Biochemist: The target is a ferritin-like domain-containing protein from Nocardioidaceae. Where is the site?

Structural biologist: On a mostly helical surface that includes a short loop. All structures and binding effects here are computed, not measured.

Biochemist: The target sequence is MSAGTVVEALQDALAGEHAAVYAYGVIGGRLDYGTRYQDLATGLYADHRDRRDALTQYVADAGAEPVAAEAAYELPVAVESDTDAQRLGQQLEDRCSVLYAGVVATATGGPRSFAVEALGGSALAGVEWGAPSTALPGVEQP

The starting nanobody is DVQLQASGGGSVQAGGSLRLSCVASQNILRFFIMGWYRQVPGSQRERVALIDDGDISYAGSVEGRFTISRDNAKNSIYLQMNNLKPEDSAVYYCRAIRRGVYWGQGTQVTVSS

Backbone model:
């Protein structure tokens, strides 16, 4: 049963990444070009696409057919402001963290190591969404 | 930026051998899984051999004939292909995974009857 459980966990994470890729595309398109939050969204968009591609390969390596993306997703938060982007980004990264924790609990070897790194990356991304838009490391006054 | 360079393909008669090489531009210990895939025109890429740290797996059609190996000092993986058959003719690609997926350009293997 554990092999089926690993494949199920990988497929759940892949489905989550499909949704995250869609959502970050929306966030990036709705924010003003050149702002900190727009740059964060663009970077995370690329990161989630990498994870989607990697999970597709991990599922295929396990002998299963990778789950396809849906045409579109309903977003829990309409993205009209920096605050909306922060809320949606935090929700996306929290959800990804849960999905990757499921992979960590069931997988071994490379897929498990990948999920540990992805979990940490989502935790960091959540912190970055929570930081003020004016945070400038190295320029802060004591 | 990760680059993978595959080489060692060529033409050989059935029953022959070839050794494929894949050299990475970065330390291969950074990757979780490396391996070889192959593709004939009009088909999907199919798994040939994977190496996940010390765990090795093969497609059933090549088990016993092909051997994947790894040389960390040369940042390389290899595929030793023995007792080649015409159905082994394909473009062979090396692939590495960590947070993302990296593919080499591929090397042609042609096995004539």
């Amino acid at each position: 049963m554990s092999a089926g459980t690993v494949v199920e966990a990988l497929q759940d994470a892949l489905a989550g990444e499909h949704a995250a890729v869609y959502a970050y595309g929306v966030i990036g398109g709705r924010l003003d070009y050149g702002t900190r939050y727009q740059d964060l969204a663009t970077g995370l968009y690329a990161d989630h696409r990498d994870r989607r591609d990697a999970l597709t390969q991990y599922v295929a390596d396990a002998g299963a057919e990778p789950v396809a993306a849906e045409a579109a997703y309903e977003l829990p938060v309409a993205v009209e402001s920096d605050t909306d982007a922060q809320r949606l980004g935090q929700q996306l990264e929290d959800r990804c963290s849960v999905l990757y924790a499921g992979v960590v609990a069931t997988a071994t070897g490379g897929p498990r190591s990948f999920a540990v790194e992805a979990l940490g990356g989502s935790a960091l991304a959540g912190v970055e969404w929570g930081a003020p838009s004016t945070a400038l490391p190295g320029v802060e006054q004591p | 930026d990760v680059q993978l360079q595959a080489s060692g393909g060529g033409s050989v008669q059935a029953g022959g051998s070839l050794r494929l090489s894949c050299v990475a531009s970065q330390n291969i210990l950074r990757f979780f899984i490396m391996g070889w895939y192959r593709q004939v025109p009009g088909s999907q890429r199919e798994r040939v051999a994977l190496i996940d740290d010390g765990d090795i797996s093969y497609a059933g059609s090549v088990e016993g004939r092909f051997t994947i190996s790894r040389d960390n000092a040369k940042n390389s993986i290899y595929l030793q292909m023995n007792n080649l058959k015409p159905e082994d003719s394909a473009v062979y690609y090396c692939r590495a995974i960590r947070r993302g997926v990296y593919w080499g350009q591929g090397t042609q293997v042609t096995v004539s009857s």

Numbering runs sequentially along each chain. Substitutions are in the binder, and contact partners belong to the target unless stated otherwise. What about D52Y?

Structural biologist: Asp52, in CDR2, rests against Gly109 and hydrogen-bonds to the Gly110 backbone. Tyrosine is predicted to be severely damaging. No reliable pose emerges, perhaps because the ring cannot fit there.

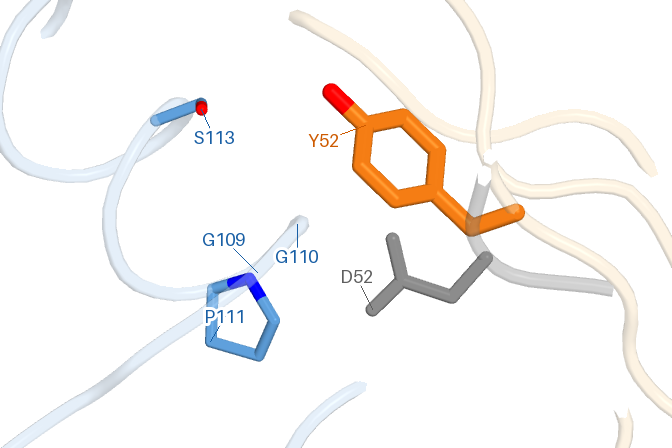
D52Y overlaid on the earlier pose near Gly109 and Gly110, with the old side chain gray, the new orange and target residues blue. Here and below, any dashes link polar atoms that lie close in one sampled model; a bond that most other predictions lack is treated as absent in the text.

Biochemist: And I33S, in CDR1?

Structural biologist: Ile33 packs against Tyr58. Serine is predicted to be strongly advantageous, and this design becomes the running best. It keeps that packing and hydrogen-bonds to Tyr58, while binder Asp53 settles against Gly109. A small hydroxyl side chain probably allows a closer fit.

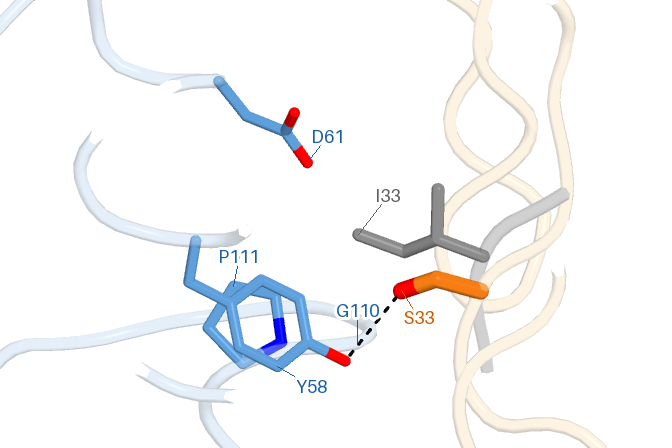
I33S with target Tyr58 and Asp61.

Biochemist: What does D55R do?

Structural biologist: Asp55, in CDR2, only grazes Thr108 and Gly109. Arginine is predicted to be tolerated, without gain, so it is not kept. It hydrogen-bonds to Thr108, probably too peripherally to matter.

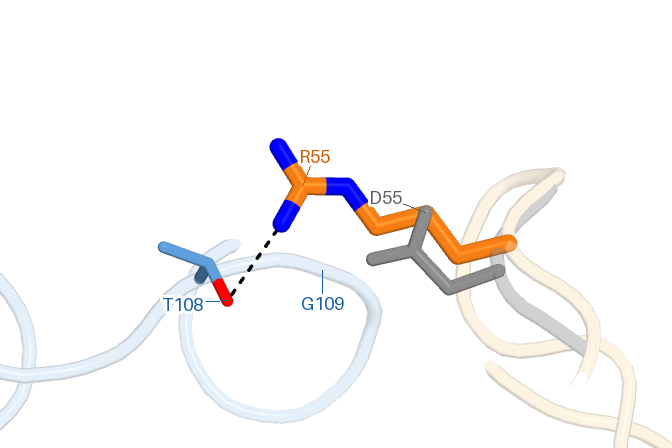
D55R with target Thr108 and Gly109.

Biochemist: And D55T?

Structural biologist: Replacing the same lightly touching aspartate is predicted to be damaging this time. Threonine makes no consistent target contact, but so small a loss hardly explains the result.

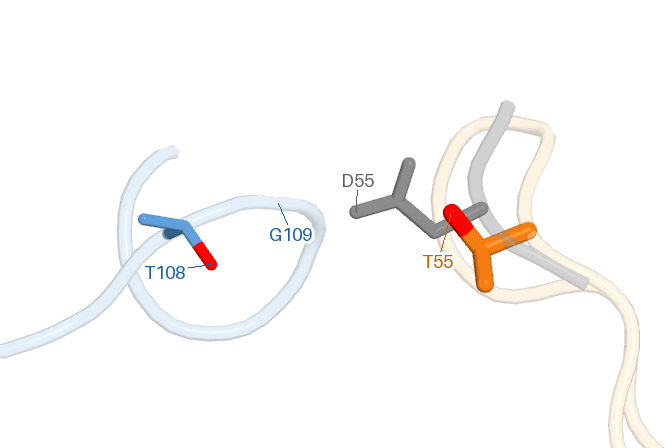
D55T with target Thr108 and Gly109.

Biochemist: How does D52Y fare with Ser33 present?

Structural biologist: Asp52 now lies near the similarly charged Asp61. Tyrosine is again predicted to be damaging, though less so. It merely brushes Gly110, and binder Asp53 leaves Gly109. Its bulk seems to outweigh any relief from repulsion.

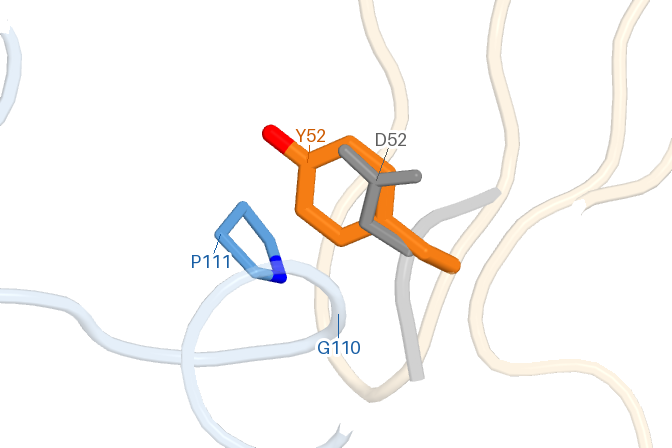
D52Y with target Gly110 and Pro111.

Biochemist: What about G100Q, in CDR3?

Structural biologist: Gly100 skims Asp50 and Ala54. The substitution is predicted to be damaging. Glutamine packs against Asp50 and hydrogen-bonds to it, but binder Phe32 loses Gly110, Ser113 and Phe114. The added side chain may shift the binder.

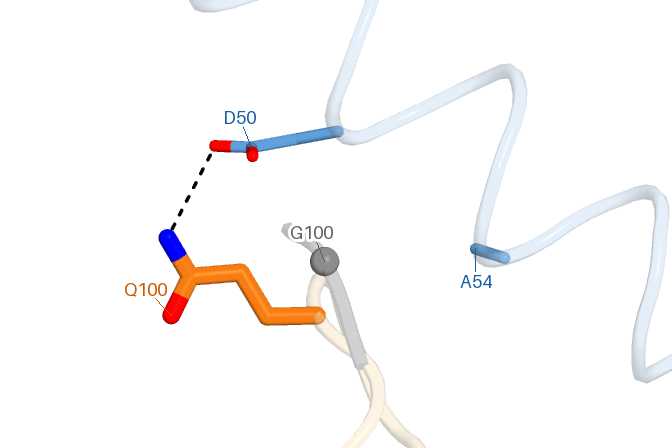
G100Q with target Asp50 and Ala54.

Biochemist: And R98K?

Structural biologist: Arg98, in CDR3, forms a salt bridge with Glu117. Lysine is predicted to be tolerated, leaving the running best unchanged. It only grazes Phe114, suggesting that the bridge is dispensable.

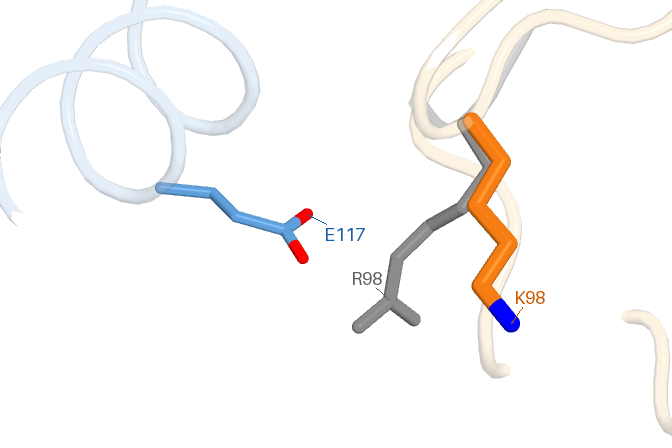
R98K with target Glu117.

Biochemist: What happens with D53N?

Structural biologist: The binder's Asp53, in CDR2, lies against Gly109 and hydrogen-bonds to Ser113. The design is predicted to be neutral and is not retained. Asparagine preserves both interactions, so the charge appears unnecessary.

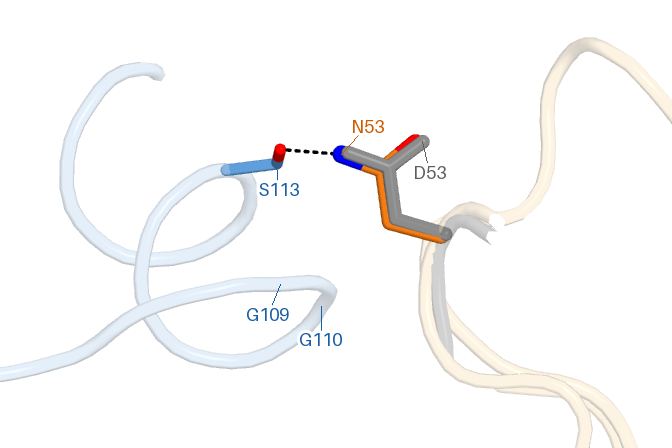
D53N with target Gly109 and Ser113.

Biochemist: And R99W?

Structural biologist: Arg99, in CDR3, pairs with Asp47 in a salt bridge. Tryptophan is predicted to be highly damaging. No dependable pose is found; lost charge or added bulk could be responsible.

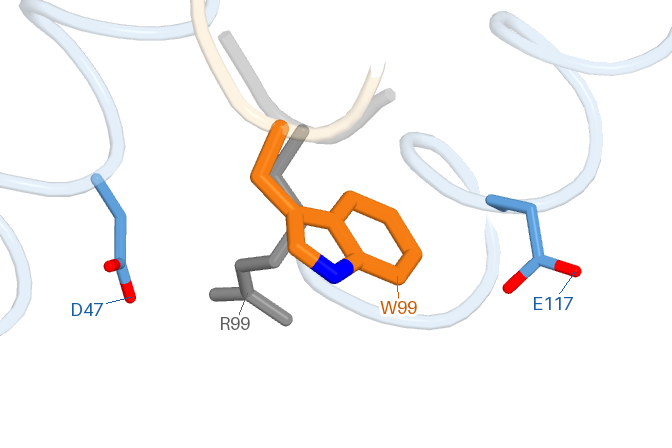
R99W with target Asp47 and Glu117.

Biochemist: How about S33L?

Structural biologist: Ser33 packs against Tyr58 and hydrogen-bonds to it. Leucine is predicted to be very damaging. It still touches Tyr58 but cannot make the bond, and binder Asp53 loses Gly109. Hydrophobic contact alone seems a poor substitute.

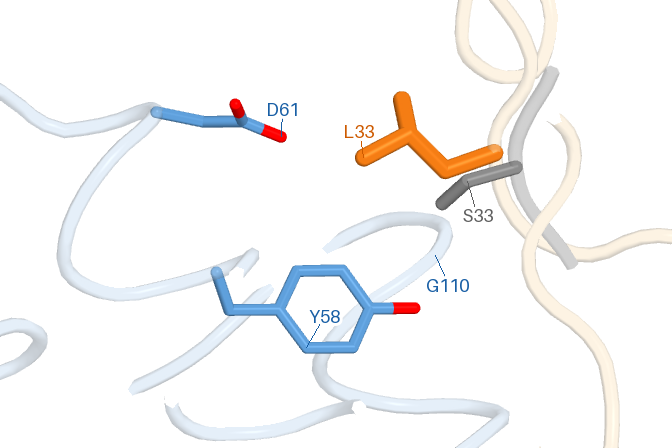
S33L with target Tyr58 and Asp61.

Biochemist: What does D53G do?

Structural biologist: It removes the binder side chain that meets Gly109 and Ser113. This is predicted to be advantageous, giving a new running best. Glycine makes little contact itself, but binder Asp52 gains a backbone-to-backbone hydrogen bond with Gly110 and packs against Pro111. Extra room or flexibility probably lets CDR2 settle.

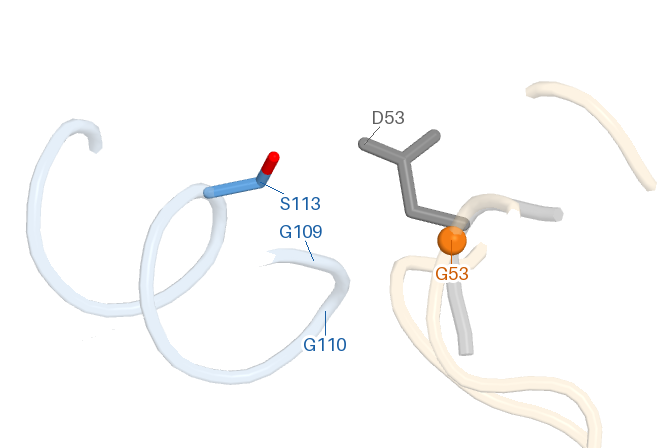
D53G with target Gly109, Gly110 and Ser113.

Biochemist: And I97L, in CDR3?

Structural biologist: Ile97 sits against Tyr58. Its isomer is predicted to be severely damaging. Leucine touches Gln57 and Tyr58, and binder Asp52 gains a hydrogen bond to the Gly110 backbone while moving away from Asp61. However, binder Ser33 loses Tyr58 altogether, so the altered branching probably disturbs their fit.

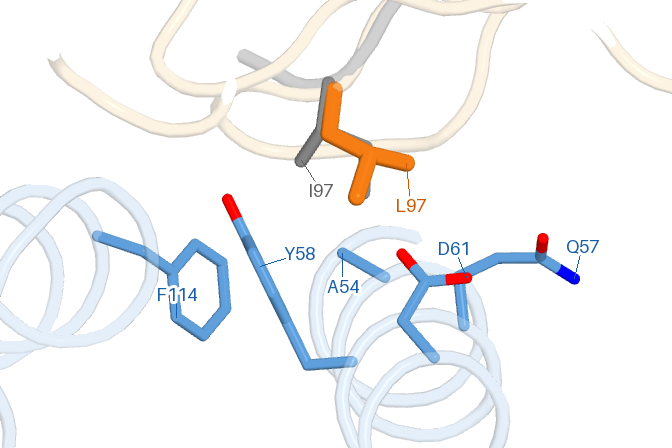
I97L with target Gln57 and Tyr58.

Biochemist: What about the reversion S33I, with Gly53 present?

Structural biologist: Ser33 still has its packing and hydrogen bond with Tyr58. Restoring isoleucine is predicted to be strongly damaging. It touches Tyr58 and Gly110, and binder Arg98's backbone bonds to Tyr58, but the serine's bond is gone. Binder Asp52 also shifts from Pro111 toward Gly109. Again, a small polar residue seems to fit better.

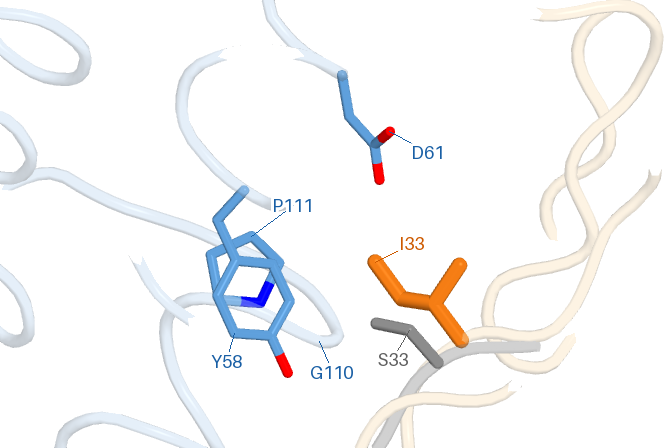
S33I with target Tyr58 and Gly110.

Biochemist: And V101R?

Structural biologist: Val101, in CDR3, nestles against the target's Asp53, Ala54 and Gln57. Arginine is predicted to be highly damaging. The complex has no trustworthy pose; despite the nearby acid, a long side chain probably lacks room against this helix.

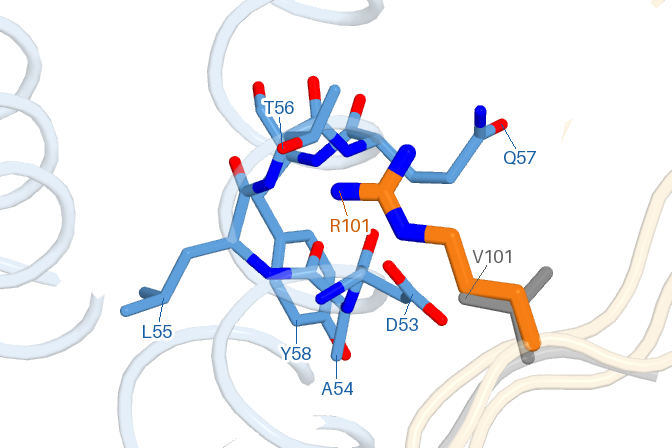
V101R overlaid on the earlier pose, with target Asp53, Ala54 and Gln57.

Biochemist: How does I97T fare?

Structural biologist: It replaces the isoleucine against Tyr58, and is predicted to be very damaging. Threonine has no lasting target contact, and the binder adopts a different pose. It branches like isoleucine but is smaller and polar, so this position probably needs hydrophobic bulk as well as shape.

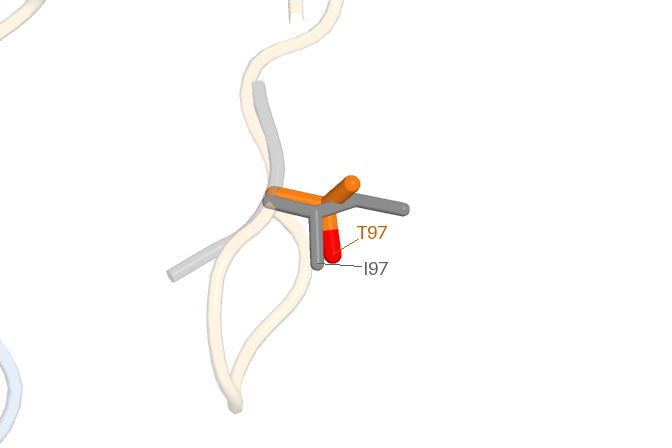
I97T, with the old binder overlaid on the new pose and no target residue close enough to draw.

Biochemist: What about F32H, in CDR1?

Structural biologist: Phe32 lies across Gly110, Ser113, Phe114 and Glu117. Histidine is predicted to be advantageous and joins the running best. It keeps that packing and adds hydrogen bonds to Ser113, Glu117 and the Phe114 backbone, while binder Arg99 gains a salt bridge with Glu117. A polar ring apparently suits this partly polar patch.

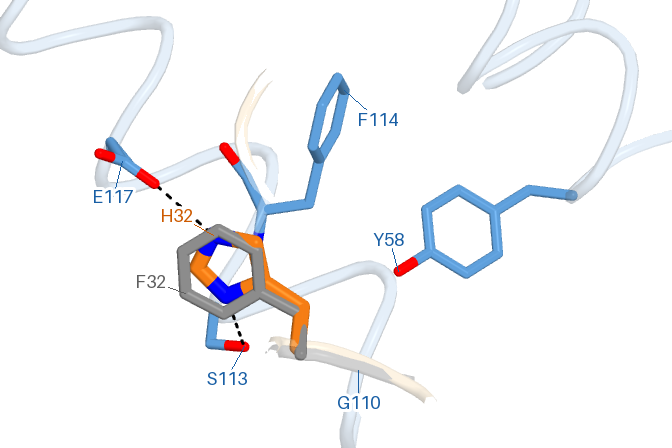
F32H with target Gly110, Ser113, Phe114 and Glu117.

Biochemist: And R98Y?

Structural biologist: Arg98 still pairs with Glu117. Tyrosine is predicted to be tolerated, with no improvement, so arginine stays. The ring only skims Phe114 and Glu117; as with lysine, losing the bridge seems to cost little.

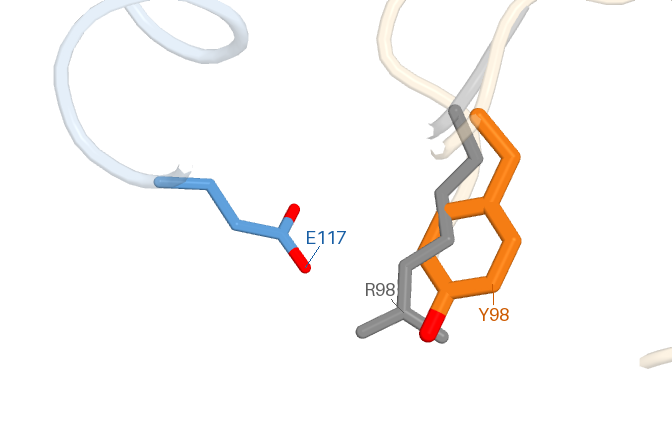
R98Y with target Glu117.

Biochemist: What does D52N do?

Structural biologist: Asp52 hydrogen-bonds to the Gly110 backbone. Asparagine is predicted to be neutral and is not adopted. It makes a backbone-to-backbone bond with Gly110 and touches Pro111. Considering tyrosine too, size probably matters more than charge here.

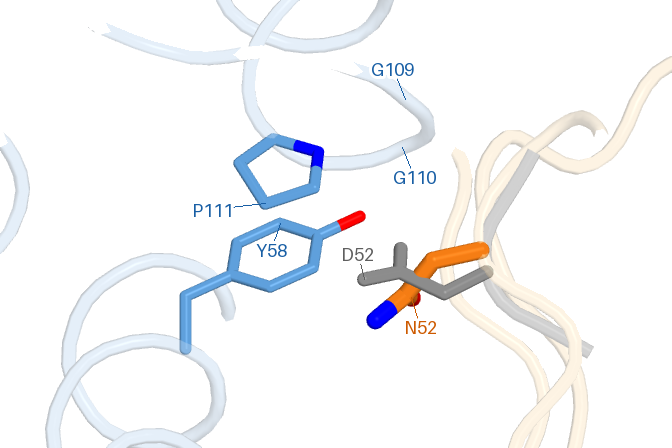
D52N with target Gly110 and Pro111.

Biochemist: Which design is best overall?

Structural biologist: The one carrying F32H/I33S/D53G. It is predicted to bind far better than the start, with a confidently modelled interface.

Its sequence is DVQLQASGGGSVQAGGSLRLSCVASQNILRFHSMGWYRQVPGSQRERVALIDGGDISYAGSVEGRFTISRDNAKNSIYLQMNNLKPEDSAVYYCRAIRRGVYWGQGTQVTVSS

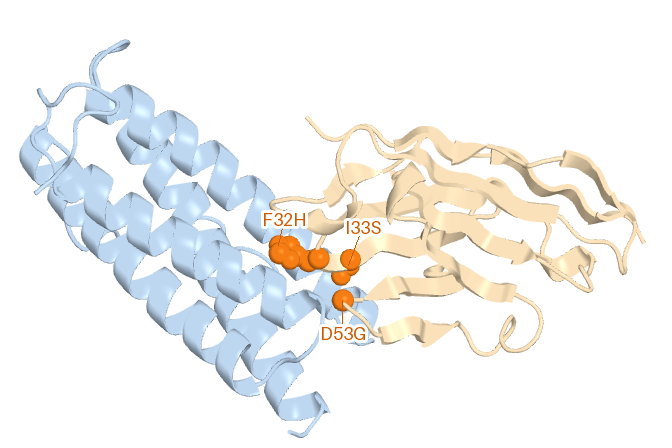
The final complex, with the target pale blue, the binder pale orange and side chains that differ from the start as orange spheres.

Biochemist: So what does this target want from a binder?

Structural biologist: The predictions favor a close fit around its Tyr58, with a small hydrogen-bonding serine at binder position 33 and isoleucine at 97. At 32 they favor a polar ring reaching Ser113, Phe114 and Glu117. Beside the target's Gly109 and Gly110, they prefer compact aspartate or asparagine at 52 and glycine at 53.

In CDR3, they favor glycine at 100, compact valine at 101, and arginine at 99 near target acids. Binder Tyr37, Leu50 and Arg95 engage Asp61, with Arg95 also bonding to Gln57, though no design varies them. Position 98 is permissive, and 55 accepts arginine but not threonine.

The predictions argue against larger hydrophobic residues at 33, leucine or threonine at 97, and bulky replacements at 52 and 99 to 101. A new contact is unlikely to help if it displaces those already holding the interface.